Q: How can a small helical binder cover a sheet of exposed hydrophobic side chains while accommodating the charges around it? The target is a type II toxin-antitoxin RelE/ParE family toxin from Paenibacillus.

Target sequence: MAEIIFYYTVKGNSEVDDFLQLLDDKAVCGDMKAEKHLEDIDYTFQRVEDGMPHSRPLRGGLYELRPGRLRILYFRWQGKLVLLTVFQKSTQ

Starting 68-residue minibinder: QSEFFDKMMKKAGGDYEKMLDLIAKMAEVFAKIMAEMKKTGEAERKGLTPAEAINLGFSRALEIVLSQ

Predicted complex (target, then binder):
């Protein structure tokens, strides 16, 4: 079973956590795209925590999670998945 | 836009593949920094929590990669 931790800067900010908060704020205001992103992320995190395959290796020790059109980059360290950043992959 | 992503993409000159290379190198440097910190007992001497030690290691690794 994999443990997920967020990369936090010295200032105590996590880009992934901040992005999740932004999505939640938008979803509460009725943004359906944000709602879909949250559903995709929740599903992906649940599969990772359950130990199911849901990531793609990129190079070196770098991996990506693919919740919908989002990409979350991470690396493994001491049996943990350290989430670094999140972005939307361009399809257009 | 995330500050980490923007910094790495800017360092990569807008090249996504080069950005991934830089991020992978940062992760490698982080692991080495954390291993050295454990070997020397730095976190214990400074009274750092595990989370604080991890954040310090990330800060150091990011600075190294961004400075080349």
């Amino acid at each position: 079973m994999a443990e997920i931790i967020f990369y936090y800067t010295v200032k105590g900010n996590s880009e992934v956590d901040d992005f999740l908060q932004l999505l939640d704020d938008k979803a509460v205001c009725g943004d359906m795209k944000a709602e879909k992103h949250l559903e995709d992320i929740d599903y992906t995190f649940q599969r990772v925590e359950d130990g199911m395959p849901h990531s793609r290796p990129l190079r070196g020790g770098l991996y990506e999670l693919r919740p919908g059109r989002l990409r979350i980059l991470y690396f493994r360290w001491q049996g943990k998945l350290v989430l670094l950043t999140v972005f939307q992959k361009s399809t257009q | 836009q995330s500050e980490f992503f923007d910094k790495m993409m800017k360092k990569a000159g807008g090249d996504y593949e080069k950005m991934l290379d830089l991020i992978a190198k940062m992760a490698e440097v982080f692991a080495k920094i954390m291993a050295e910190m454990k070997k020397t007992g730095e976190a214990e001497r400074k009274g750092l929590t595990p989370a604080e030690a991890i954040n310090l290691g990330f800060s150091r690794a990011l600075e190294i990669v961004l400075s080349q």

A: It has to balance burying nonpolar surface against the cost of taking polar groups out of water. All structures and binding effects here come from a prediction model, not from laboratory measurement.

Q: What does the swap Ile23Val do in the binder's helix 2?

A: It scores level with the start, which remains the working design. Both side chains rest against target Leu62, so the extra carbon seems dispensable.

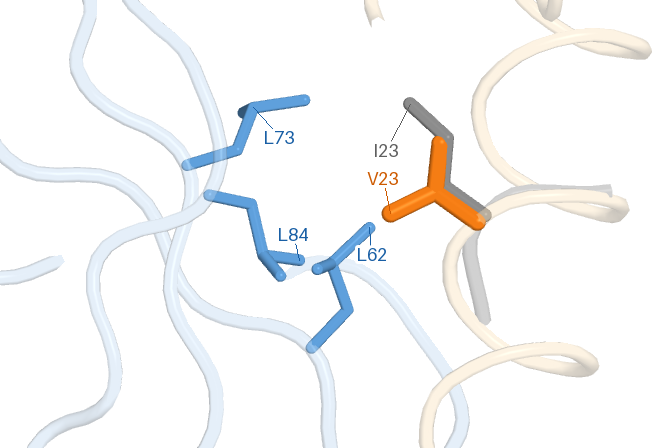
Ile23Val, with the old side chain gray, the new one orange, and target Leu62, Leu73 and Leu84 blue. In every panel, a dashed line is a polar contact in that particular model; some don't hold up in repeat predictions, and the text doesn't count them.

Q: And Met34Val, farther along that helix?

A: Predicted binding is essentially unchanged, and methionine stays. The shorter valine still reaches target Trp77.

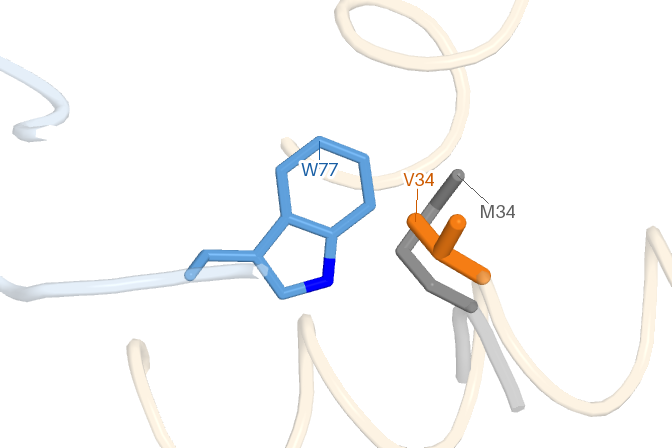
Met34Val beside target Trp77.

Q: What about Glu17Asp, early in helix 2?

A: The designs tie, so glutamate remains. Either acid forms a salt bridge and a backbone hydrogen bond with target Arg59.

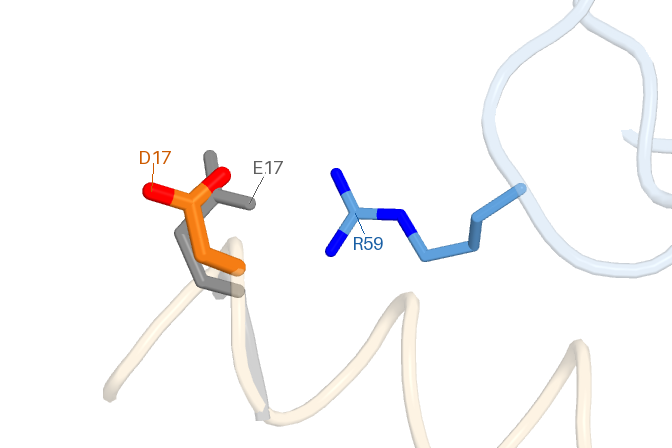
Glu17Asp beside target Arg59.

Q: How does Leu20Gln fare, one turn along?

A: The modelled interface deteriorates sharply, and the swap is dropped. Leucine nestles against target Leu58, Arg59 and Leu62, whereas the glutamine design cannot be placed reliably. A polar amide probably suits this largely greasy patch poorly.

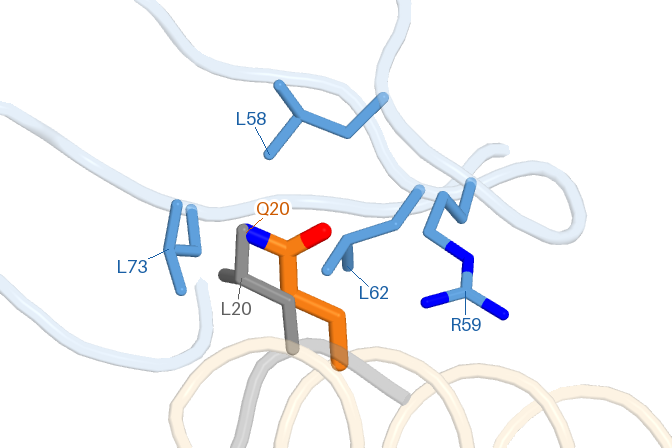
Leu20Gln with target Leu58, Arg59, Leu62 and Leu73.

Q: What happens with Phe5Glu in helix 1?

A: It is predicted to impair binding, so phenylalanine stays. The ring lies against target Phe87, and a backbone hydrogen bond links this position to target Glu15. With glutamate, the binder's placement is uncertain. Lost packing and repulsion from Glu15 are plausible causes.

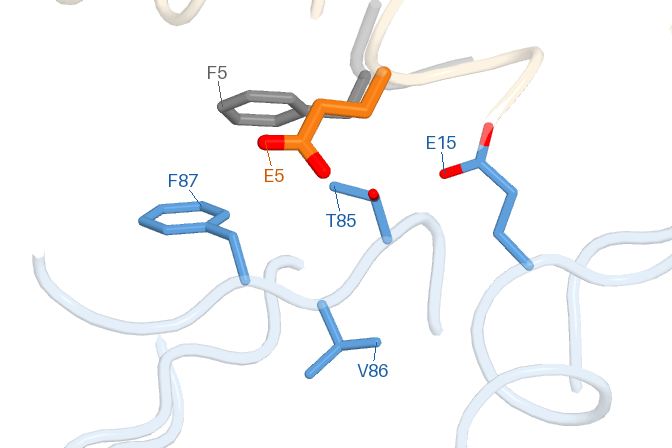
Phe5Glu with target Glu15, Thr85 and Phe87.

Q: And Ser59Asn in helix 4?

A: The modelled interface improves greatly, and this becomes the working design. Serine only grazes target Val10. Asparagine hydrogen-bonds to target Tyr7 and the backbone of Tyr8, and fits against Tyr7, Thr9 and Val10. Its longer side chain, able to donate and accept hydrogen bonds, apparently spans a gap that serine cannot.

Elsewhere, binder Asn55 gains a hydrogen bond to the same Tyr8 backbone, and binder Ala31 and Ile54 meet target Trp77 and Val82, respectively. Binder Ala27 leaves target Phe75.

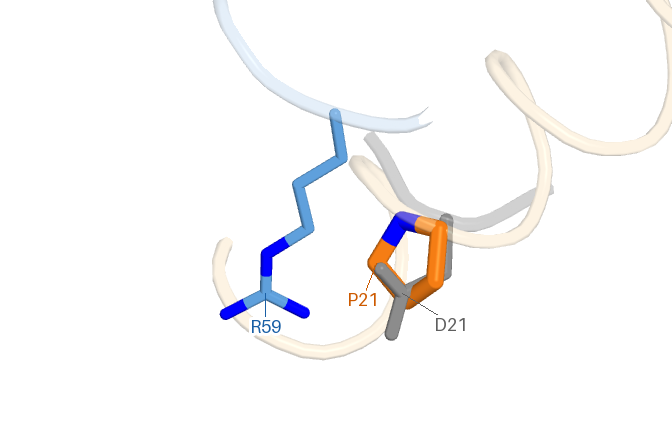
Asp21Pro beside target Arg59.

Q: That covers position 59, but what of Asp21Pro in helix 2, made on the starting design?

A: It scores far below the start and is not kept. Aspartate forms a salt bridge with target Arg59, while the proline design has no dependable placement. Proline removes the charge and probably distorts the helix, since it lacks a backbone amide hydrogen. The working design carries Ser59Asn alone.

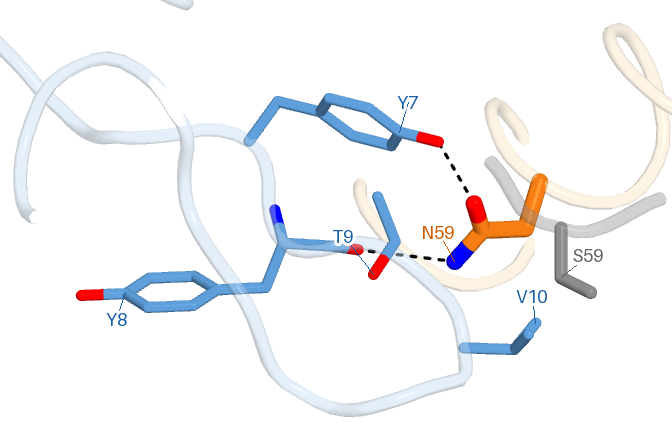
Ser59Asn with target Tyr7, Tyr8, Thr9 and Val10.

Q: What does Phe58Leu do in helix 4?

A: It is superior by the score and is carried forward. Leucine keeps the ring's contacts with target Tyr7 and Phe75 but gives up Leu84. Binder Ile23 and Met26 now reach target Phe75, and binder Ala27 meets target Gly61, while binder Phe30 leaves Phe75 and binder Ala31 leaves target Trp77. The smaller side chain may let helix 2 settle more comfortably.

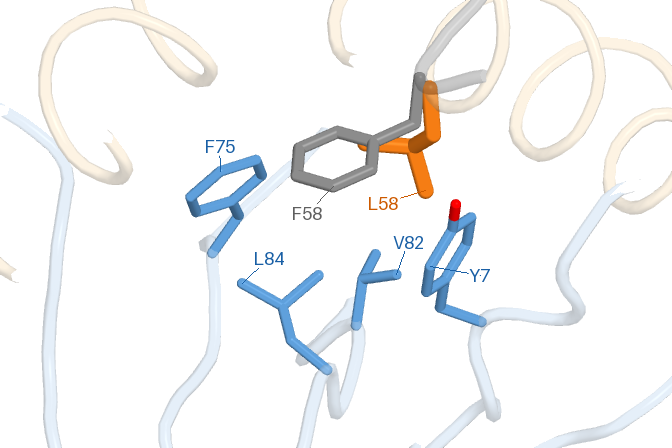
Phe58Leu with target Tyr7, Phe75, Val82 and Leu84.

Q: How about Asp21Lys?

A: This design is inferior by the score, so aspartate stays. Lysine touches target Arg59, but the salt bridge gives way to neighboring positive charges. Binder Glu17 loses its backbone hydrogen bond to Arg59, and binder Ile23 and Met26 leave target Phe75. Together with proline, this suggests that the acid matters.

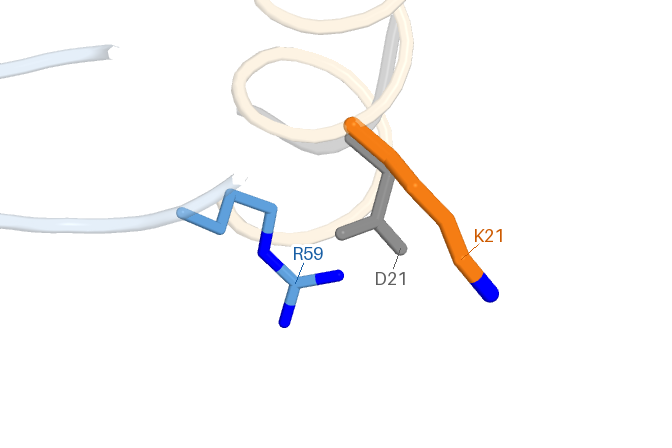
Asp21Lys beside target Arg59.

Q: And Ala27Ile, midway along helix 2?

A: It is predicted to improve binding and joins the working design. Alanine touches target Gly61 and Phe75, whereas isoleucine spans Leu62 and Phe75, probably filling the hydrophobic space better. Binder Phe30 and Ala31 regain target Phe75 and Trp77, and binder Met26 moves from Phe75 to target Leu84. Binder Ile23 and Ile54 lose target Phe75 and Ile5, respectively.

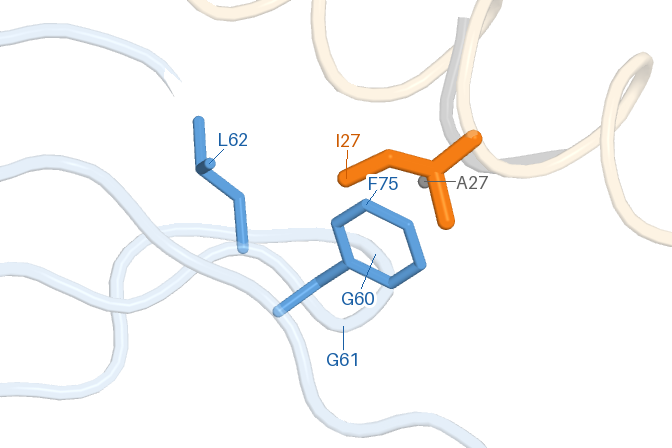
Ala27Ile with target Gly60, Gly61, Leu62 and Phe75.

Q: What follows from Ala51Glu in helix 4?

A: The score holds steady, and alanine is retained. Both residues touch target Ile5, but glutamate sits near the like charge of target Glu3. Binder Ile54 gains target Lys80, while binder Asn55 loses its hold on target Tyr7 and the Phe6 backbone. These contacts do not clearly explain the tie.

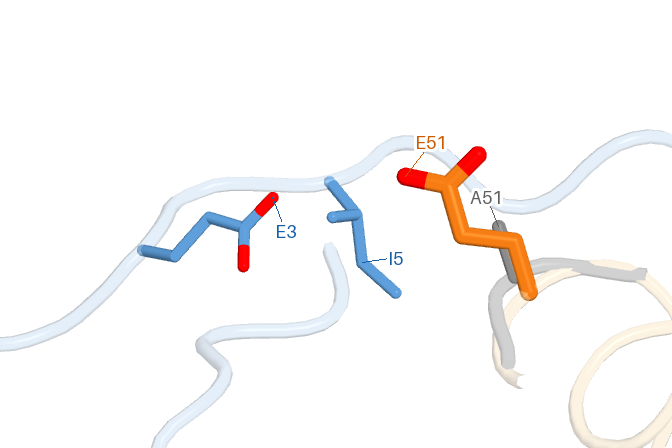
Ala51Glu with target Glu3 and Ile5.

Q: What about Phe4Arg in helix 1?

A: It scores far below the working design and is discarded. Phenylalanine covers target Tyr7, Leu84 and Thr85. Arginine instead lies along target Thr9, Asn13, Ser14 and Glu15, keeping the backbone hydrogen bond to Glu15 and adding a salt bridge. Binder Glu3 loses target Thr9, and binder Ala51 loses target Ile5. The new charge pair apparently cannot repay the lost aromatic packing.

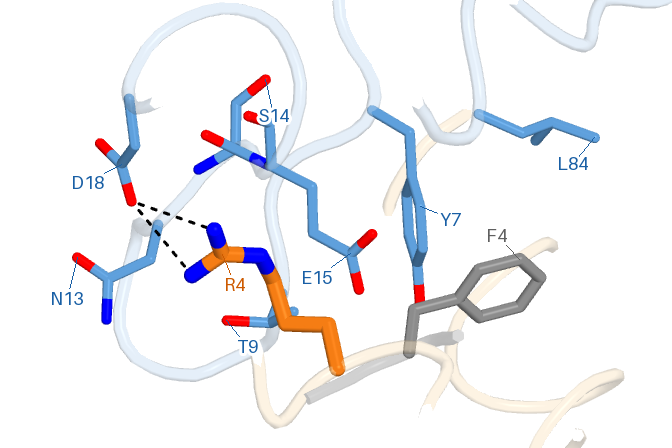
Phe4Arg with target Tyr7, Thr9, Asn13, Ser14, Glu15 and Leu84.

Q: And Ile54His in helix 4?

A: The modelled interface deteriorates, so isoleucine stays. Histidine still touches target Trp77 and adds hydrogen bonds to it and Gln78, but abandons Val82. Binder Ala51 loses target Ile5, and binder Asn55 loses target Tyr7 and the Phe6 backbone. Nonpolar fit seems more valuable here than extra hydrogen bonds.

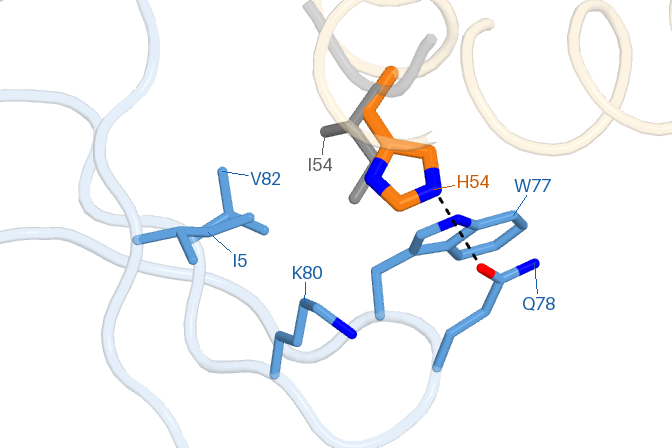
Ile54His with target Ile5, Trp77, Gln78 and Val82.

Q: How does Glu17Tyr compare?

A: It scores about the same and is not adopted. The salt bridge to target Arg59 disappears while the backbone hydrogen bond persists, suggesting that charge is optional here.

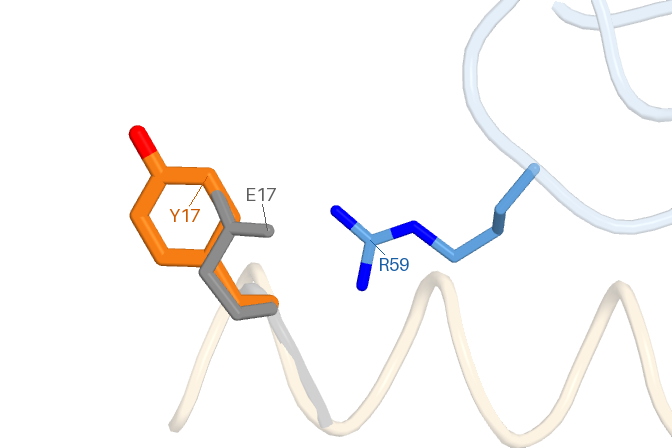
Glu17Tyr beside target Arg59.

Q: What does Phe5Arg do?

A: Predicted binding hardly moves, and phenylalanine remains. Arginine preserves the contacts with target Thr85 and Phe87 and the backbone hydrogen bond to Glu15. It adds a hydrogen bond to Thr85, while binder Ser2 loses one to Glu15. Unlike glutamate, it may supply enough hydrocarbon for packing without repelling that acid.

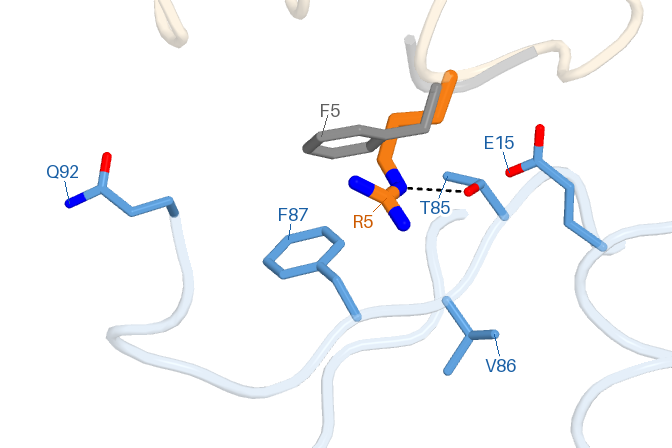
Phe5Arg with target Glu15, Thr85 and Phe87.

Q: And Leu62Arg in the binder's helix 4?

A: The result is level by the score, so leucine stays. Leucine only brushes target Tyr7, whereas arginine hydrogen-bonds to it, and binder Glu3 gains a salt bridge with target Lys11. Such polar contacts may offer little over contact with water.

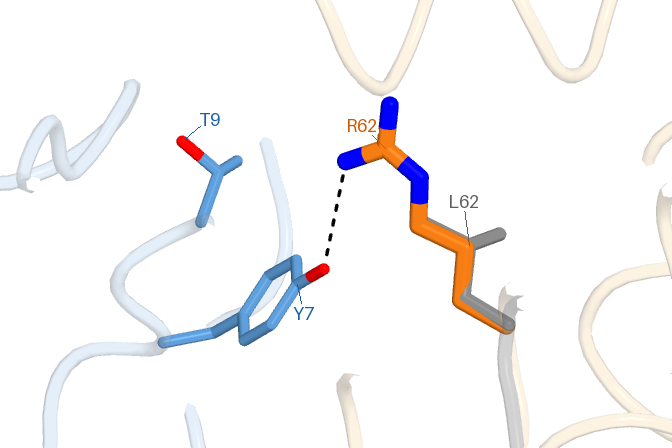
Binder Leu62Arg with target Tyr7 and Thr9.

Q: Which design comes out best overall?

A: The working design with Ser59Asn + Phe58Leu + Ala27Ile, which scores far above the start and has a confidently predicted interface.

Final sequence: QSEFFDKMMKKAGGDYEKMLDLIAKMIEVFAKIMAEMKKTGEAERKGLTPAEAINLGLNRALEIVLSQ

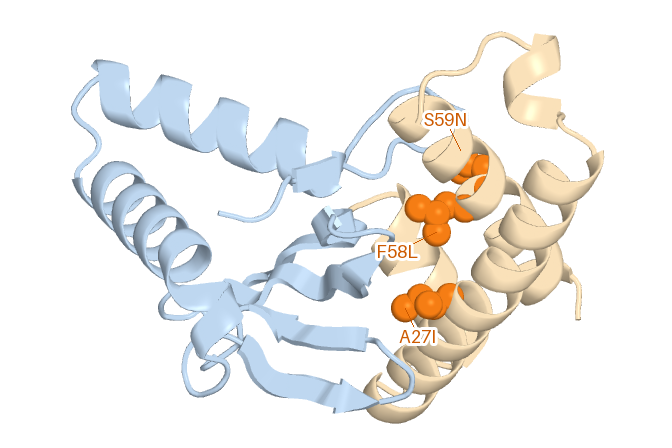
The final complex, with the target pale blue, the binder pale orange, and the Ser59Asn + Phe58Leu + Ala27Ile side chains as orange spheres.

Q: What does this target want from a binder?

A: The predictions favor a fitted hydrophobic face: binder Phe4 on target Tyr7 and Leu84, binder Leu20 and Ile27 around target Leu62, and binder Ile54 on target Trp77 and Val82. At binder position 58, leucine is preferred to phenylalanine. Around that face, they favor binder Asn59 bonding to target Tyr7 and the Tyr8 backbone, and binder Asp21 pairing with target Arg59.

Binder positions 17, 23, 34, 51 and 62 tolerate the swaps tried, and position 5 accepts arginine. The predictions argue against the polar replacements tried at 4, 20 and 54, glutamate at 5, and lysine or proline at 21. At this site, an added hydrogen bond or salt bridge is not expected to make up for lost hydrophobic packing.